User: Here is the target, PhnG, a phosphonate C-P lyase system protein from Desulfosporosinus sp., or possibly one domain of it: MIRKRRTMILIKGSSDVPAKLAQKIQDSYEVKTIEESNNGLVMIKVREKAKQSLFYLGEVLITECKVMINGFLGIGMVQGHQPELAYNLAVIDAAYNASLA

And here is the starting nanobody: QVQLVESGGALVQPGGSLRLSCAASGFDRRIELMRWYRQAPGKEREWVAGMFVRTGSTSYEDSVKGRFTISRDDARNTVYLQMNSLKPEDTAVYYCNVKGSKSYWGQGTQVTVSS

Predicted structure:
């Protein structure tokens, strides 16, 4: 459930809804930055199945951020260079994880 | 406690420009994020632009990209929003938001874009 929600958020790319939700969380909870938004490259997972190499794409640029709320880690990961969105997704993820504990 | 004071809101004509300032007072060398939000009458407050202080990395809401620029004066703990090519749809109260470990809000400054 949690991981599926992370994947859905990663695909979106819109910043307005995550920004609003993340800000409400920040107004109510202390958010500790663990890893500020930074760019990285991610290899396509299907490479292991692609003996014929027809659908291997190599690398995808991502932005990743890590925060913590009440001792619970949250990770935001989004395609492209989107540092605010990655941060906001991390905040949402941390808040969700805190509510499950 | 951090205090935030926005200034620079005004009445301007469509196509005009305006620069907002947000001065943080007190101490806050631990500011992580500086942001601008806006709230139009009858609408919810919405995020407009943000800056990560350590890296200087900036982000913008789609409708303001290319028209608005967020910037910072490191020496003064002041964040700016340069607004160009203003449209009536940009009419709102603009709020500064600053985040360290906690989130702080200013009181807002009114921007009105009207003939």
């Amino acid at each position: 459930m949690i991981r599926k929600r992370r994947t859905m958020i990663l695909i979106k790319g819109s910043s307005d809804v995550p920004a609003k939700l993340a800000q409400k969380i920040q107004d109510s909870y202390e958010v500790k930055t663990i890893e500020e938004s930074n760019n990285g490259l991610v290899m396509i997972k299907v490479r292991e199945k692609a003996k014929q190499s027809l659908f291997y794409l190599g690398e995808v640029l991502i932005t990743e951020c890590k925060v913590m709320i009440n001792g619970f880690l949250g990770i935001g990961m989004v395609q492209g260079h989107q540092p605010e969105l990655a941060y906001n997704l991390a905040v949402i993820d941390a808040a969700y994880n805190a509510s499950l504990a | 406690q951090v205090q935030l004071v926005e200034s620079g809101g005004a009445l301007v004509q469509p196509g005009g420009s305006l620069r907002l300032s947000c001065a943080a007072s007190g101490f806050d060398r631990r500011i992580e994020l500086m942001r601008w939000y806006r709230q139009a009458p009858g609408k919810e407050r919405e995020w407009v632009a943000g800056m990560f202080v350590r890296t200087g990395s900036t982000s913008y809401e789609d409708s303001v990209k290319g028209r608005f620029t967020i910037s910072r004066d490191d020496a003064r703990n002041t964040v700016y929003l340069q607004m160009n090519s203003l449209k009536p749809e940009d009419t709102a109260v603009y709020y500064c938001n600053v985040k360290g470990s906690k989130s702080y809000w200013g009181q807002g400054t009114q921007v009105t874009v009207s003939s």

Where does it sit?

Advisor: The site spans the target's helical residues Lys20, Gln23, Gln26, Asp27, Pro83, Glu84, Tyr87 and Asn88, strand residues Lys32 and Thr33, and nearby loops, including Glu30, Val31, Glu36 and Ser37. The nanobody uses all three CDRs and some framework, and its numbering is sequential. All structures and binding outcomes here are computed, not measured. Each step is compared with the reference, the best design so far.

User: The first step is E32H/F52H/R54H. In the binder, Glu32 hydrogen-bonds to target Thr33, Phe52 packs against target Ser37, Pro83, Glu84 and Tyr87, and Arg54 forms a salt bridge with target Glu36. What is the predicted effect on binding?

Advisor: Decline, and a large one, with no reliable pose. Histidine is mostly uncharged and more polar than phenylalanine, so several contacts may suffer together.

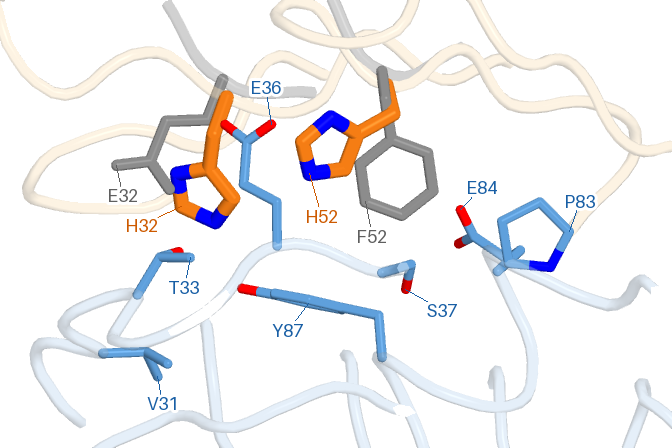
F52H and E32H laid onto the reference pose near target Thr33, Pro83 and Tyr87, with old side chains gray, new ones orange and target residues blue. Throughout, dashed lines are the polar contacts of just the one model drawn; a bond that most other predictions lack is treated as absent in the text.

User: Binder Ser59, in CDR2, rests against target Glu84 and hydrogen-bonds to its backbone. Does S59N sacrifice predicted binding strength?

Advisor: Yes, and the placement becomes uncertain. The longer amide may not fit where the small hydroxyl reaches the backbone.

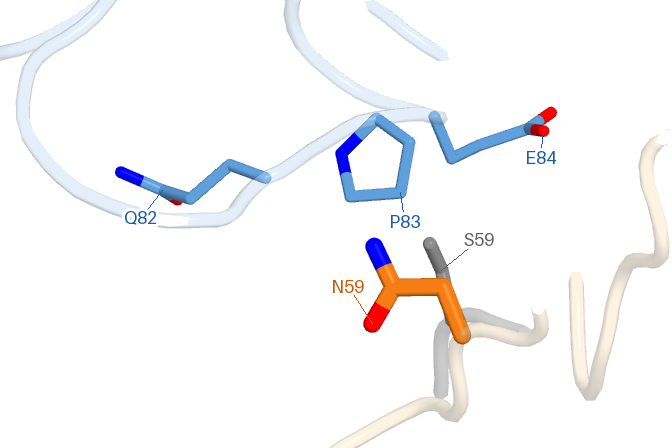
S59N beside target Gln82, Pro83 and Glu84.

User: Binder Lys99, in CDR3, touches target Val31 and Tyr87 and hydrogen-bonds to the Val31 backbone. Should K99R be avoided?

Advisor: Yes, predicted binding drops, and no dependable pose emerges. The charge is conserved, so arginine's bulkier tip may be the difficulty.

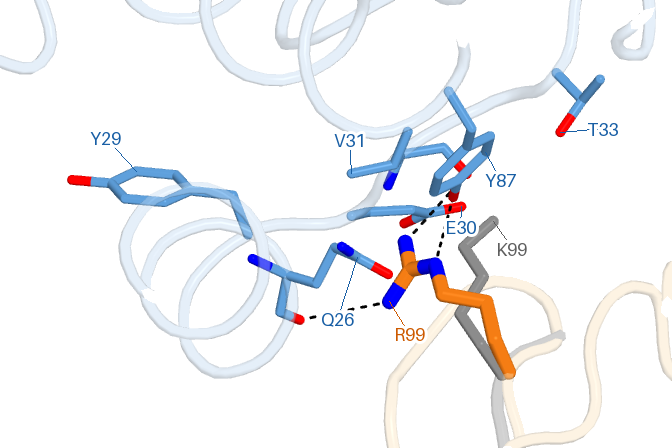
K99R near target Gln26, Val31 and Tyr87.

User: Consider S59T, again at the binder serine that bonds to the backbone of target Glu84. Does it raise, lower or preserve predicted binding?

Advisor: Lowers it, leaving the pose uncertain. Threonine keeps the hydroxyl but adds a methyl group. Together with the asparagine result, that suggests a tight space.

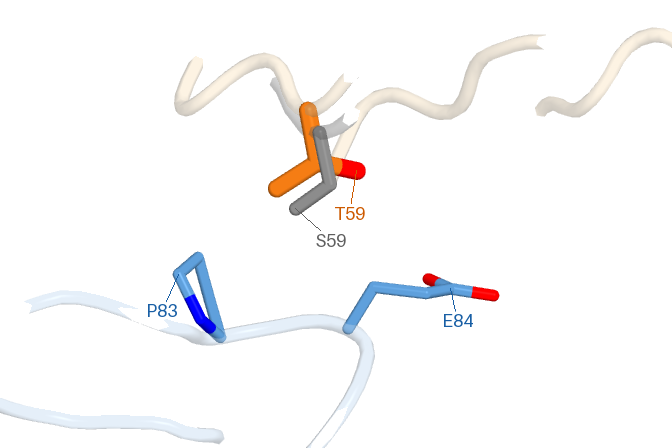
S59T beside target Pro83 and Glu84.

User: Binder Arg35 hydrogen-bonds to target Gln23 and Gln26 and forms a salt bridge with target Glu84. Up, down or flat: where does R35I send predicted binding?

Advisor: Far down, without a credible pose. Isoleucine is short and nonpolar, so it probably leaves those polar groups without a partner.

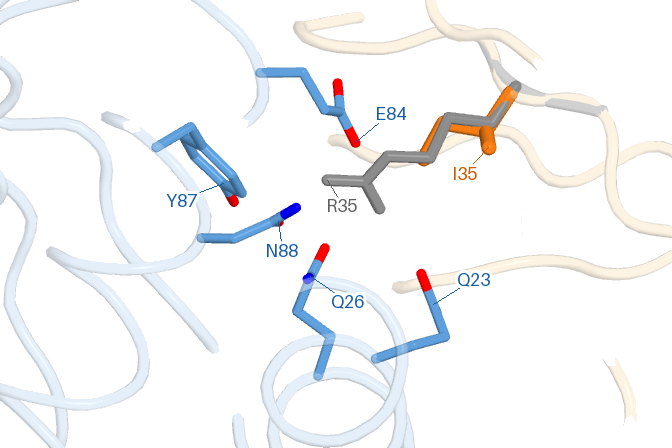
R35I laid onto the reference pose near target Gln23, Gln26 and Glu84.

User: R35Y replaces the same arginine, with its hydrogen bonds and salt bridge. A verdict on the modelled consequence?

Advisor: Decline, again steep and with no settled pose. Tyrosine offers length and a hydroxyl but no positive charge, which suggests that this spot wants arginine's charged, multiply bonding tip.

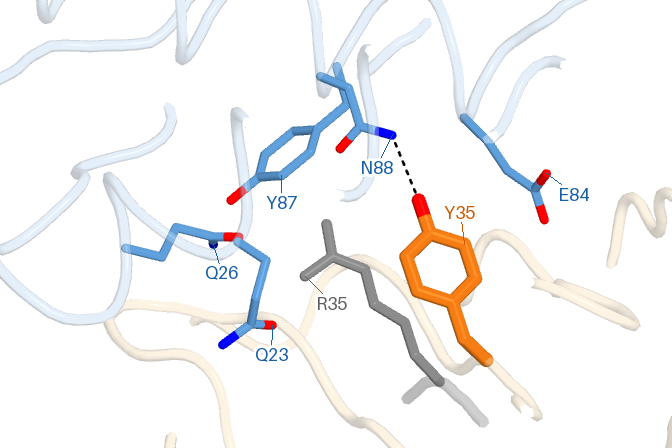
R35Y near target Gln23, Gln26 and Glu84.

User: E32D/R35Y/S59D/S101R changes that arginine along with the binder's Glu32, bonded to target Thr33, Ser59, bonded to target Glu84, and Ser101, which touches target Glu30 and pairs backbones with Val31. Does it cost predicted strength?

Advisor: Yes, heavily, and the model cannot place it reliably. R35Y alone causes a large decline, so this says little about the other substitutions.

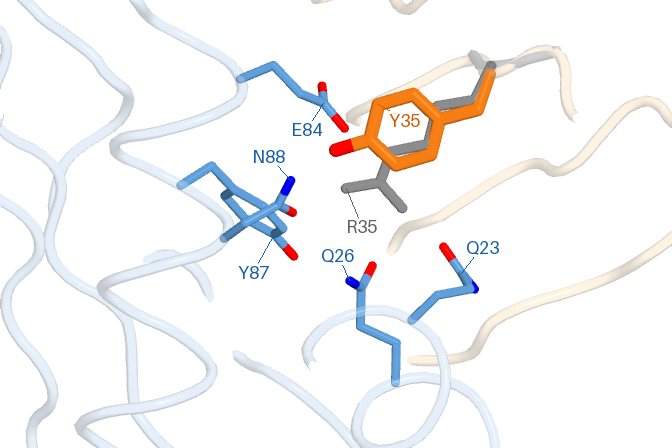
R35Y laid onto the reference pose near target Gln23, Glu84 and Tyr87.

User: K99Q replaces the binder lysine lying against target Val31 and Tyr87. Is it one to avoid?

Advisor: No, it boosts predicted binding and becomes the reference. Gln99 rests against target Gln26 instead, and binder Lys102 gains contact with target Glu30. Since arginine fares worse than lysine here, a shorter, neutral side chain may be easier to accommodate, perhaps letting CDR3 settle differently.

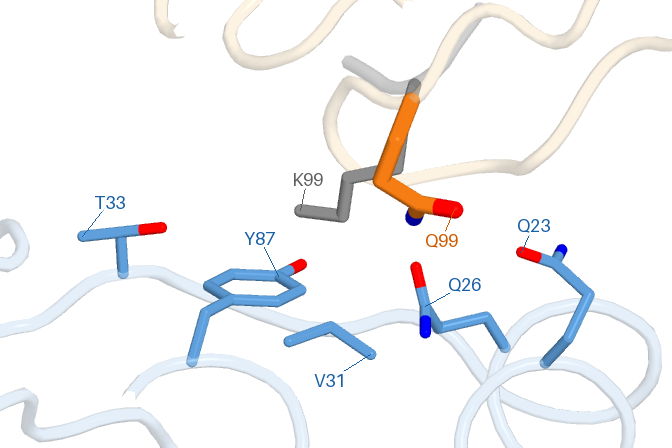
K99Q near target Gln26, Val31 and Tyr87.

User: Consider L33M/F52L/T55L. Binder Leu33 and Phe52 both lean on target Tyr87, while Thr55 only grazes target Glu36. Is predicted binding raised, lowered or preserved?

Advisor: Lowered sharply, with no trustworthy pose. The new side chains are all hydrophobic, so shape may matter around target Tyr87, though Leu55 near an acid could also contribute.

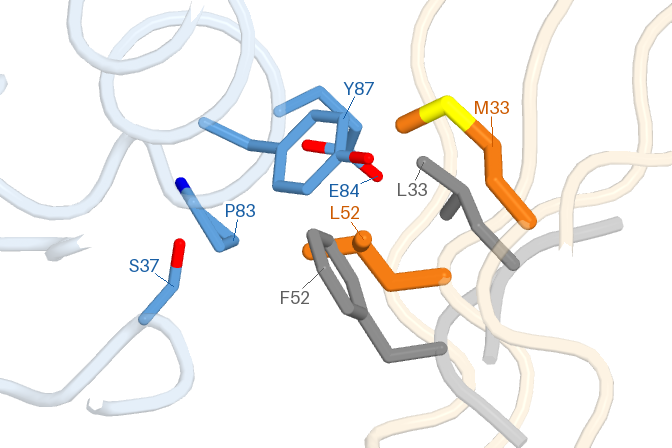
F52L and L33M near target Ser37, Pro83, Glu84 and Tyr87.

User: Next is R54K/G100A/S101G/K102R. In the binder, Arg54 pairs with target Glu36, Gly100 brushes target Val31, Ser101 bonds to that valine's backbone, and Lys102 touches target Glu30. Is the prediction up, down or flat?

Advisor: Flat, so the reference stays. Lys54 touches target Glu36 without the salt bridge, and Ala100 makes no lasting contact. Gly101 keeps the backbone bond, which needs no side chain. Arg102 still meets target Glu30, and binder Arg29 gains a salt bridge to it. Gains and losses may cancel.

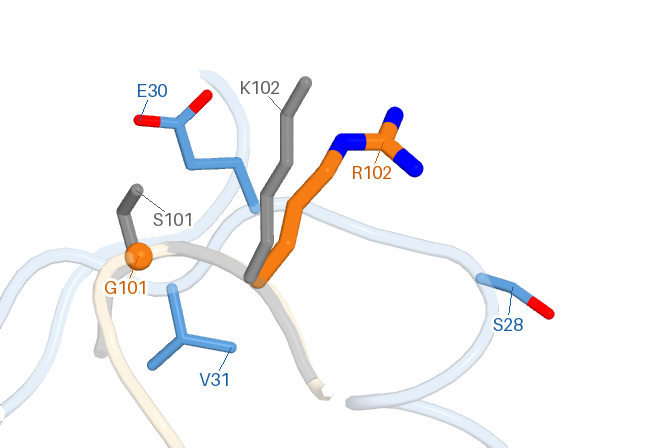
S101G and K102R near target Ser28, Glu30 and Val31.

User: L33I/F52E/N97F/G100Y changes the binder's Leu33 and Phe52, both against target Tyr87, plus Asn97 and Gly100, which skim target Gln23 and Val31 respectively. What is expected of binding?

Advisor: Decline, a large one, with the pose unresolved. Glu52 would put an acid near target Glu84, and the new aromatic rings may crowd CDR3, but the causes cannot be separated.

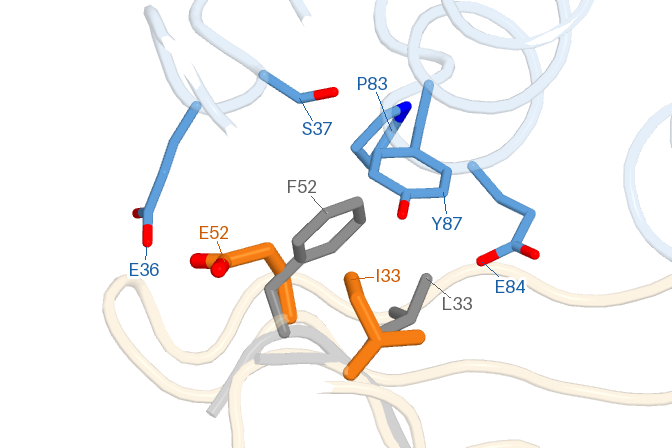
F52E and L33I laid onto the reference pose near target Pro83, Glu84 and Tyr87.

User: Does R54K alone, at the binder's salt bridge to target Glu36, sacrifice predicted strength?

Advisor: Yes. Lysine still touches the glutamate but loses the bridge, perhaps because it lacks arginine's reach and broad tip. The earlier flat result may therefore reflect compensation by the accompanying substitutions.

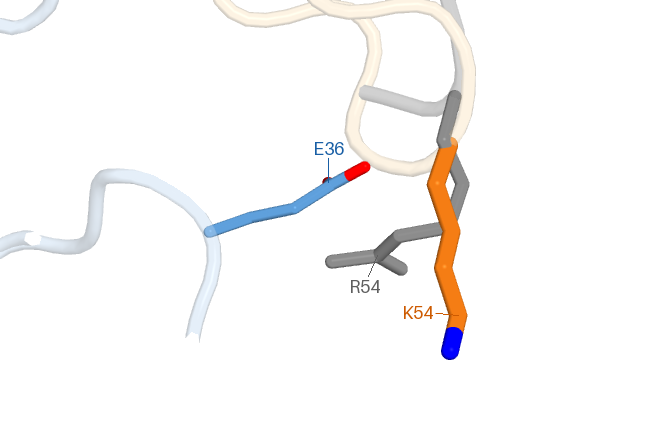
R54K beside target Glu36.

User: In T55S/S57T/S101R, binder Thr55 just reaches target Glu36, Ser57 brushes target His81 and Pro83, and Ser101 pairs backbones with target Val31. Should this combination be avoided?

Advisor: No, predicted binding improves, and this is the new reference. Ser55 hydrogen-bonds to target Glu36, and Thr57 packs against target Pro83. Arg101 keeps the backbone bond and lies along target Glu30 and Lys32, despite sharing the lysine's charge.

Elsewhere, binder Glu32 adds a bond to the backbone of target Thr33, and binder Arg35 meets target Tyr87. The binder's Arg54 loses its salt bridge, and its Tyr37 and Phe52 lose some packing. The new contacts plausibly outweigh these losses, but no single substitution can be credited.

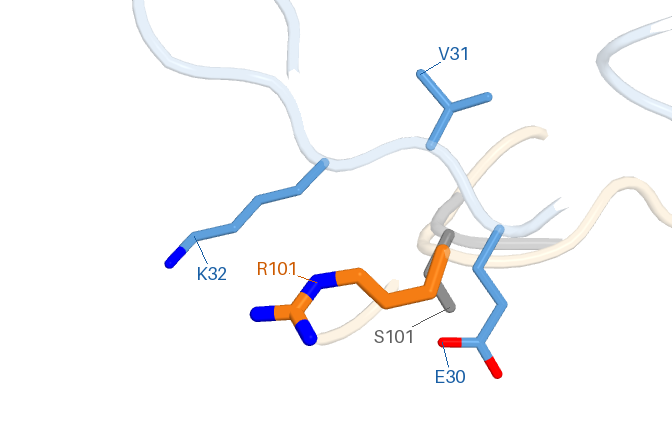
S101R near target Glu30, Val31 and Lys32.

User: Consider D28T/V53A/G100A/K102R. Binder Asp28 has no stable contact, Val53 and Gly100 graze target Glu36 and Val31 respectively, and Lys102 rests on target Glu30. Does it raise, lower or preserve modelled binding?

Advisor: Raises it, and the reference now carries all four. Thr28 and Ala100 have no steady contact, Ala53 still grazes target Glu36, and Arg102 stays on target Glu30, which binder Arg101 leaves. The contacts do not explain the gain.

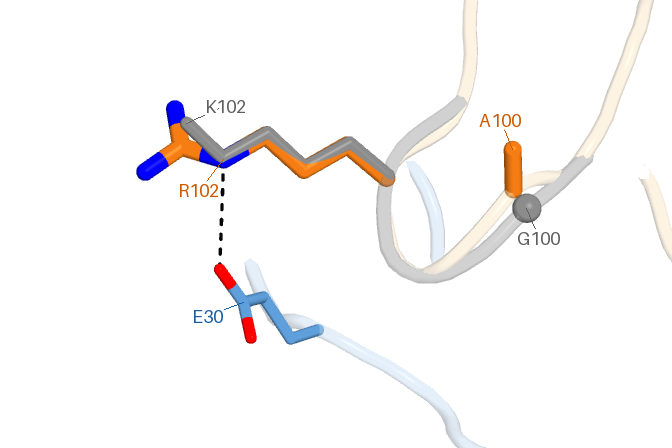
K102R and G100A near target Glu30.

User: Binder Arg30, in CDR1, has no persistent contact with the target. Up, down or flat for predicted binding with R30P?

Advisor: Flat, and it is not carried forward. Pro30 makes no steady contact either, and the loop apparently tolerates its rigidity.

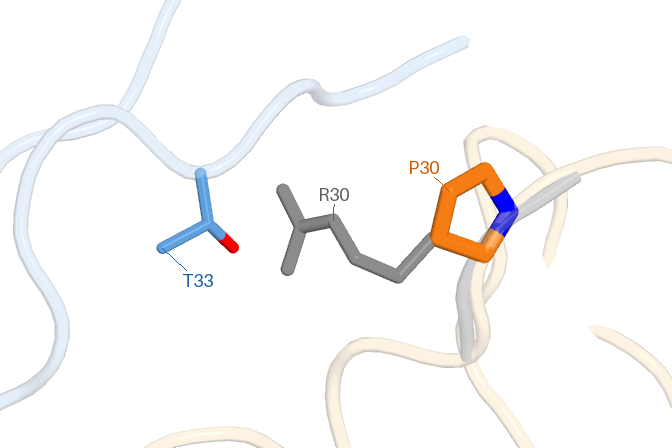
R30P near target Thr33.

User: L33D/A53V/R54K changes binder Leu33, against target Tyr87, and Ala53 and Arg54, which respectively brush target Glu36 and bond to it through backbone. A verdict on the predicted result?

Advisor: Decline, a severe one, with no convincing pose. Aspartate puts a charge where leucine covers an aromatic ring, which is probably costly. However, R54K also hurts on its own in an earlier reference.

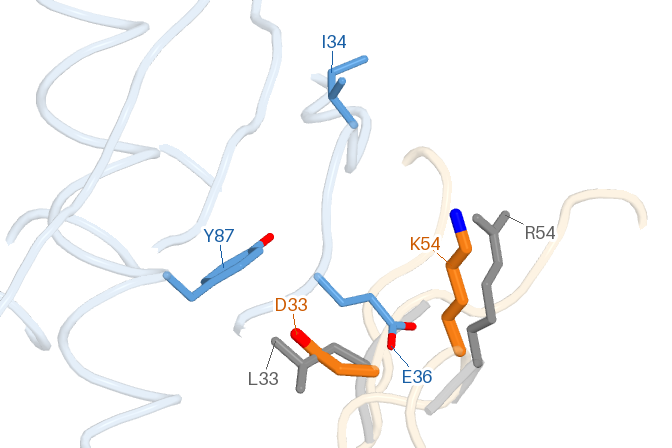
L33D and R54K laid onto the reference pose near target Ile34, Glu36 and Tyr87.

User: Now F52W/A53Q/R101G/S103R. Binder Phe52 touches target Glu36, Ser37, Pro83 and Tyr87, and Ala53 grazes that glutamate. Binder Arg101 meets target Val31 and Lys32, while Ser103 hydrogen-bonds to target Gln23 and Asp27. Is predicted strength sacrificed?

Advisor: Yes, greatly. Trp52 reaches target Thr33 and Cys65 but leaves Pro83, Gln53 still only grazes, and Gly101 keeps just the backbone bond. Arg103 lies against target Gln23 and Gln26 without the serine's hydrogen bonds. Binder Trp105 loses target Gln23 and Asp27, and binder Arg35 loses a bond to target Asn88.

New links from binder Arg29 to target Glu30 and binder Thr58 to target His81 evidently do not compensate. The added bulk may disturb the polar contacts along the helices.

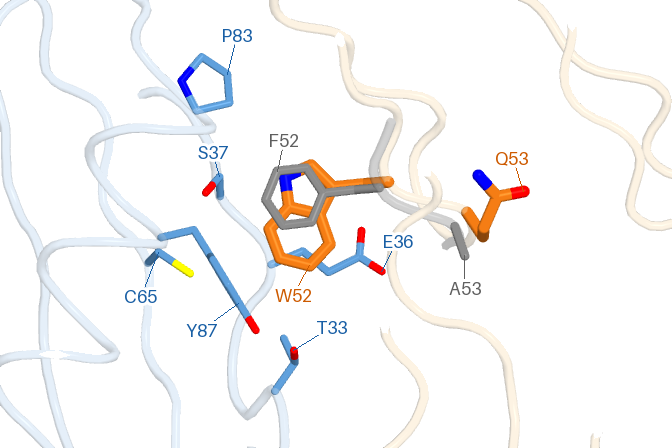
F52W and A53Q near target Thr33, Glu36, Cys65, Pro83 and Tyr87.

User: Binder Leu33 packs against target Tyr87. Should L33W be avoided?

Advisor: Yes, predicted binding drops steeply. Trp33 touches target Glu84 as well as Tyr87, but the pose shifts. Binder Arg35 loses its salt bridge to Glu84 and its contact with Tyr87, while binder Glu32 loses the backbone of target Thr33 and approaches the like-charged target Glu36.

Binder Arg30 gains a bridge to that glutamate, and binder Tyr37 a bond to target Asp27. Even so, the large ring seems to displace more valuable contacts than it creates.

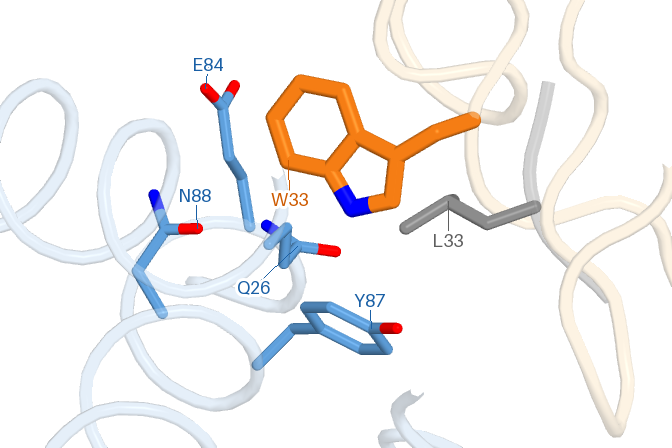
L33W near target Gln26, Glu84, Tyr87 and Asn88.

User: Which design comes out best overall?

Advisor: The one carrying D28T/V53A/T55S/S57T/K99Q/G100A/S101R/K102R, which is predicted to bind far better than the start and has a confidently modelled interface: QVQLVESGGALVQPGGSLRLSCAASGFTRRIELMRWYRQAPGKEREWVAGMFARSGTTSYEDSVKGRFTISRDDARNTVYLQMNSLKPEDTAVYYCNVQARRSYWGQGTQVTVSS

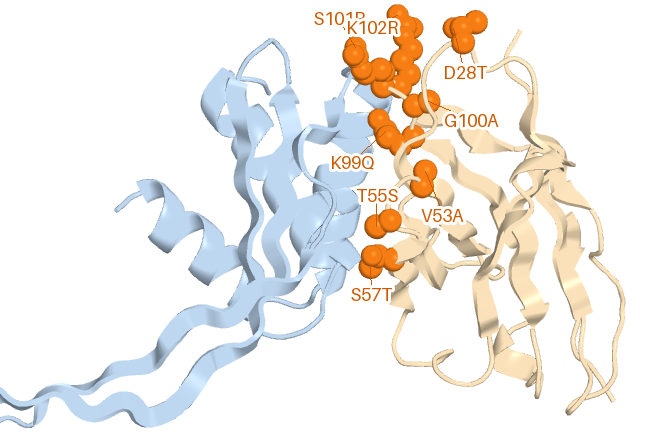
The whole final complex, with the target pale blue, the binder pale orange and side chains that differ from the start as orange spheres.

User: So what does this target want from a binder?

Advisor: The predictions favor arginine at binder position 35, reaching target Gln26, Glu84 and Asn88, with Leu33 and Phe52 against target Tyr87. The case for Phe52 rests only on combined substitutions. Serine is favored at 59 and glutamine at 99, although Gln99 is not a prominent contact in the final model.

Around that core, the best design sets Arg54 and Ser55 against target Glu36, Thr57 against target Pro83, the backbone of residue 101 along target Val31, and Arg102 on target Glu30. Binder Glu32 holds target Thr33, Ser103 and Trp105 engage target Gln23 and Asp27, and the framework's Glu44 and Trp47 meet target Lys20 and Glu84 respectively.

The predictions argue against removing the charge at binder position 35, placing tryptophan at 33, enlarging 59, or using arginine at 99, and lysine at 54 is a poor trade by itself. They favor keeping the core's shape and polar contacts while adjusting the neighboring positions in CDR2 and CDR3.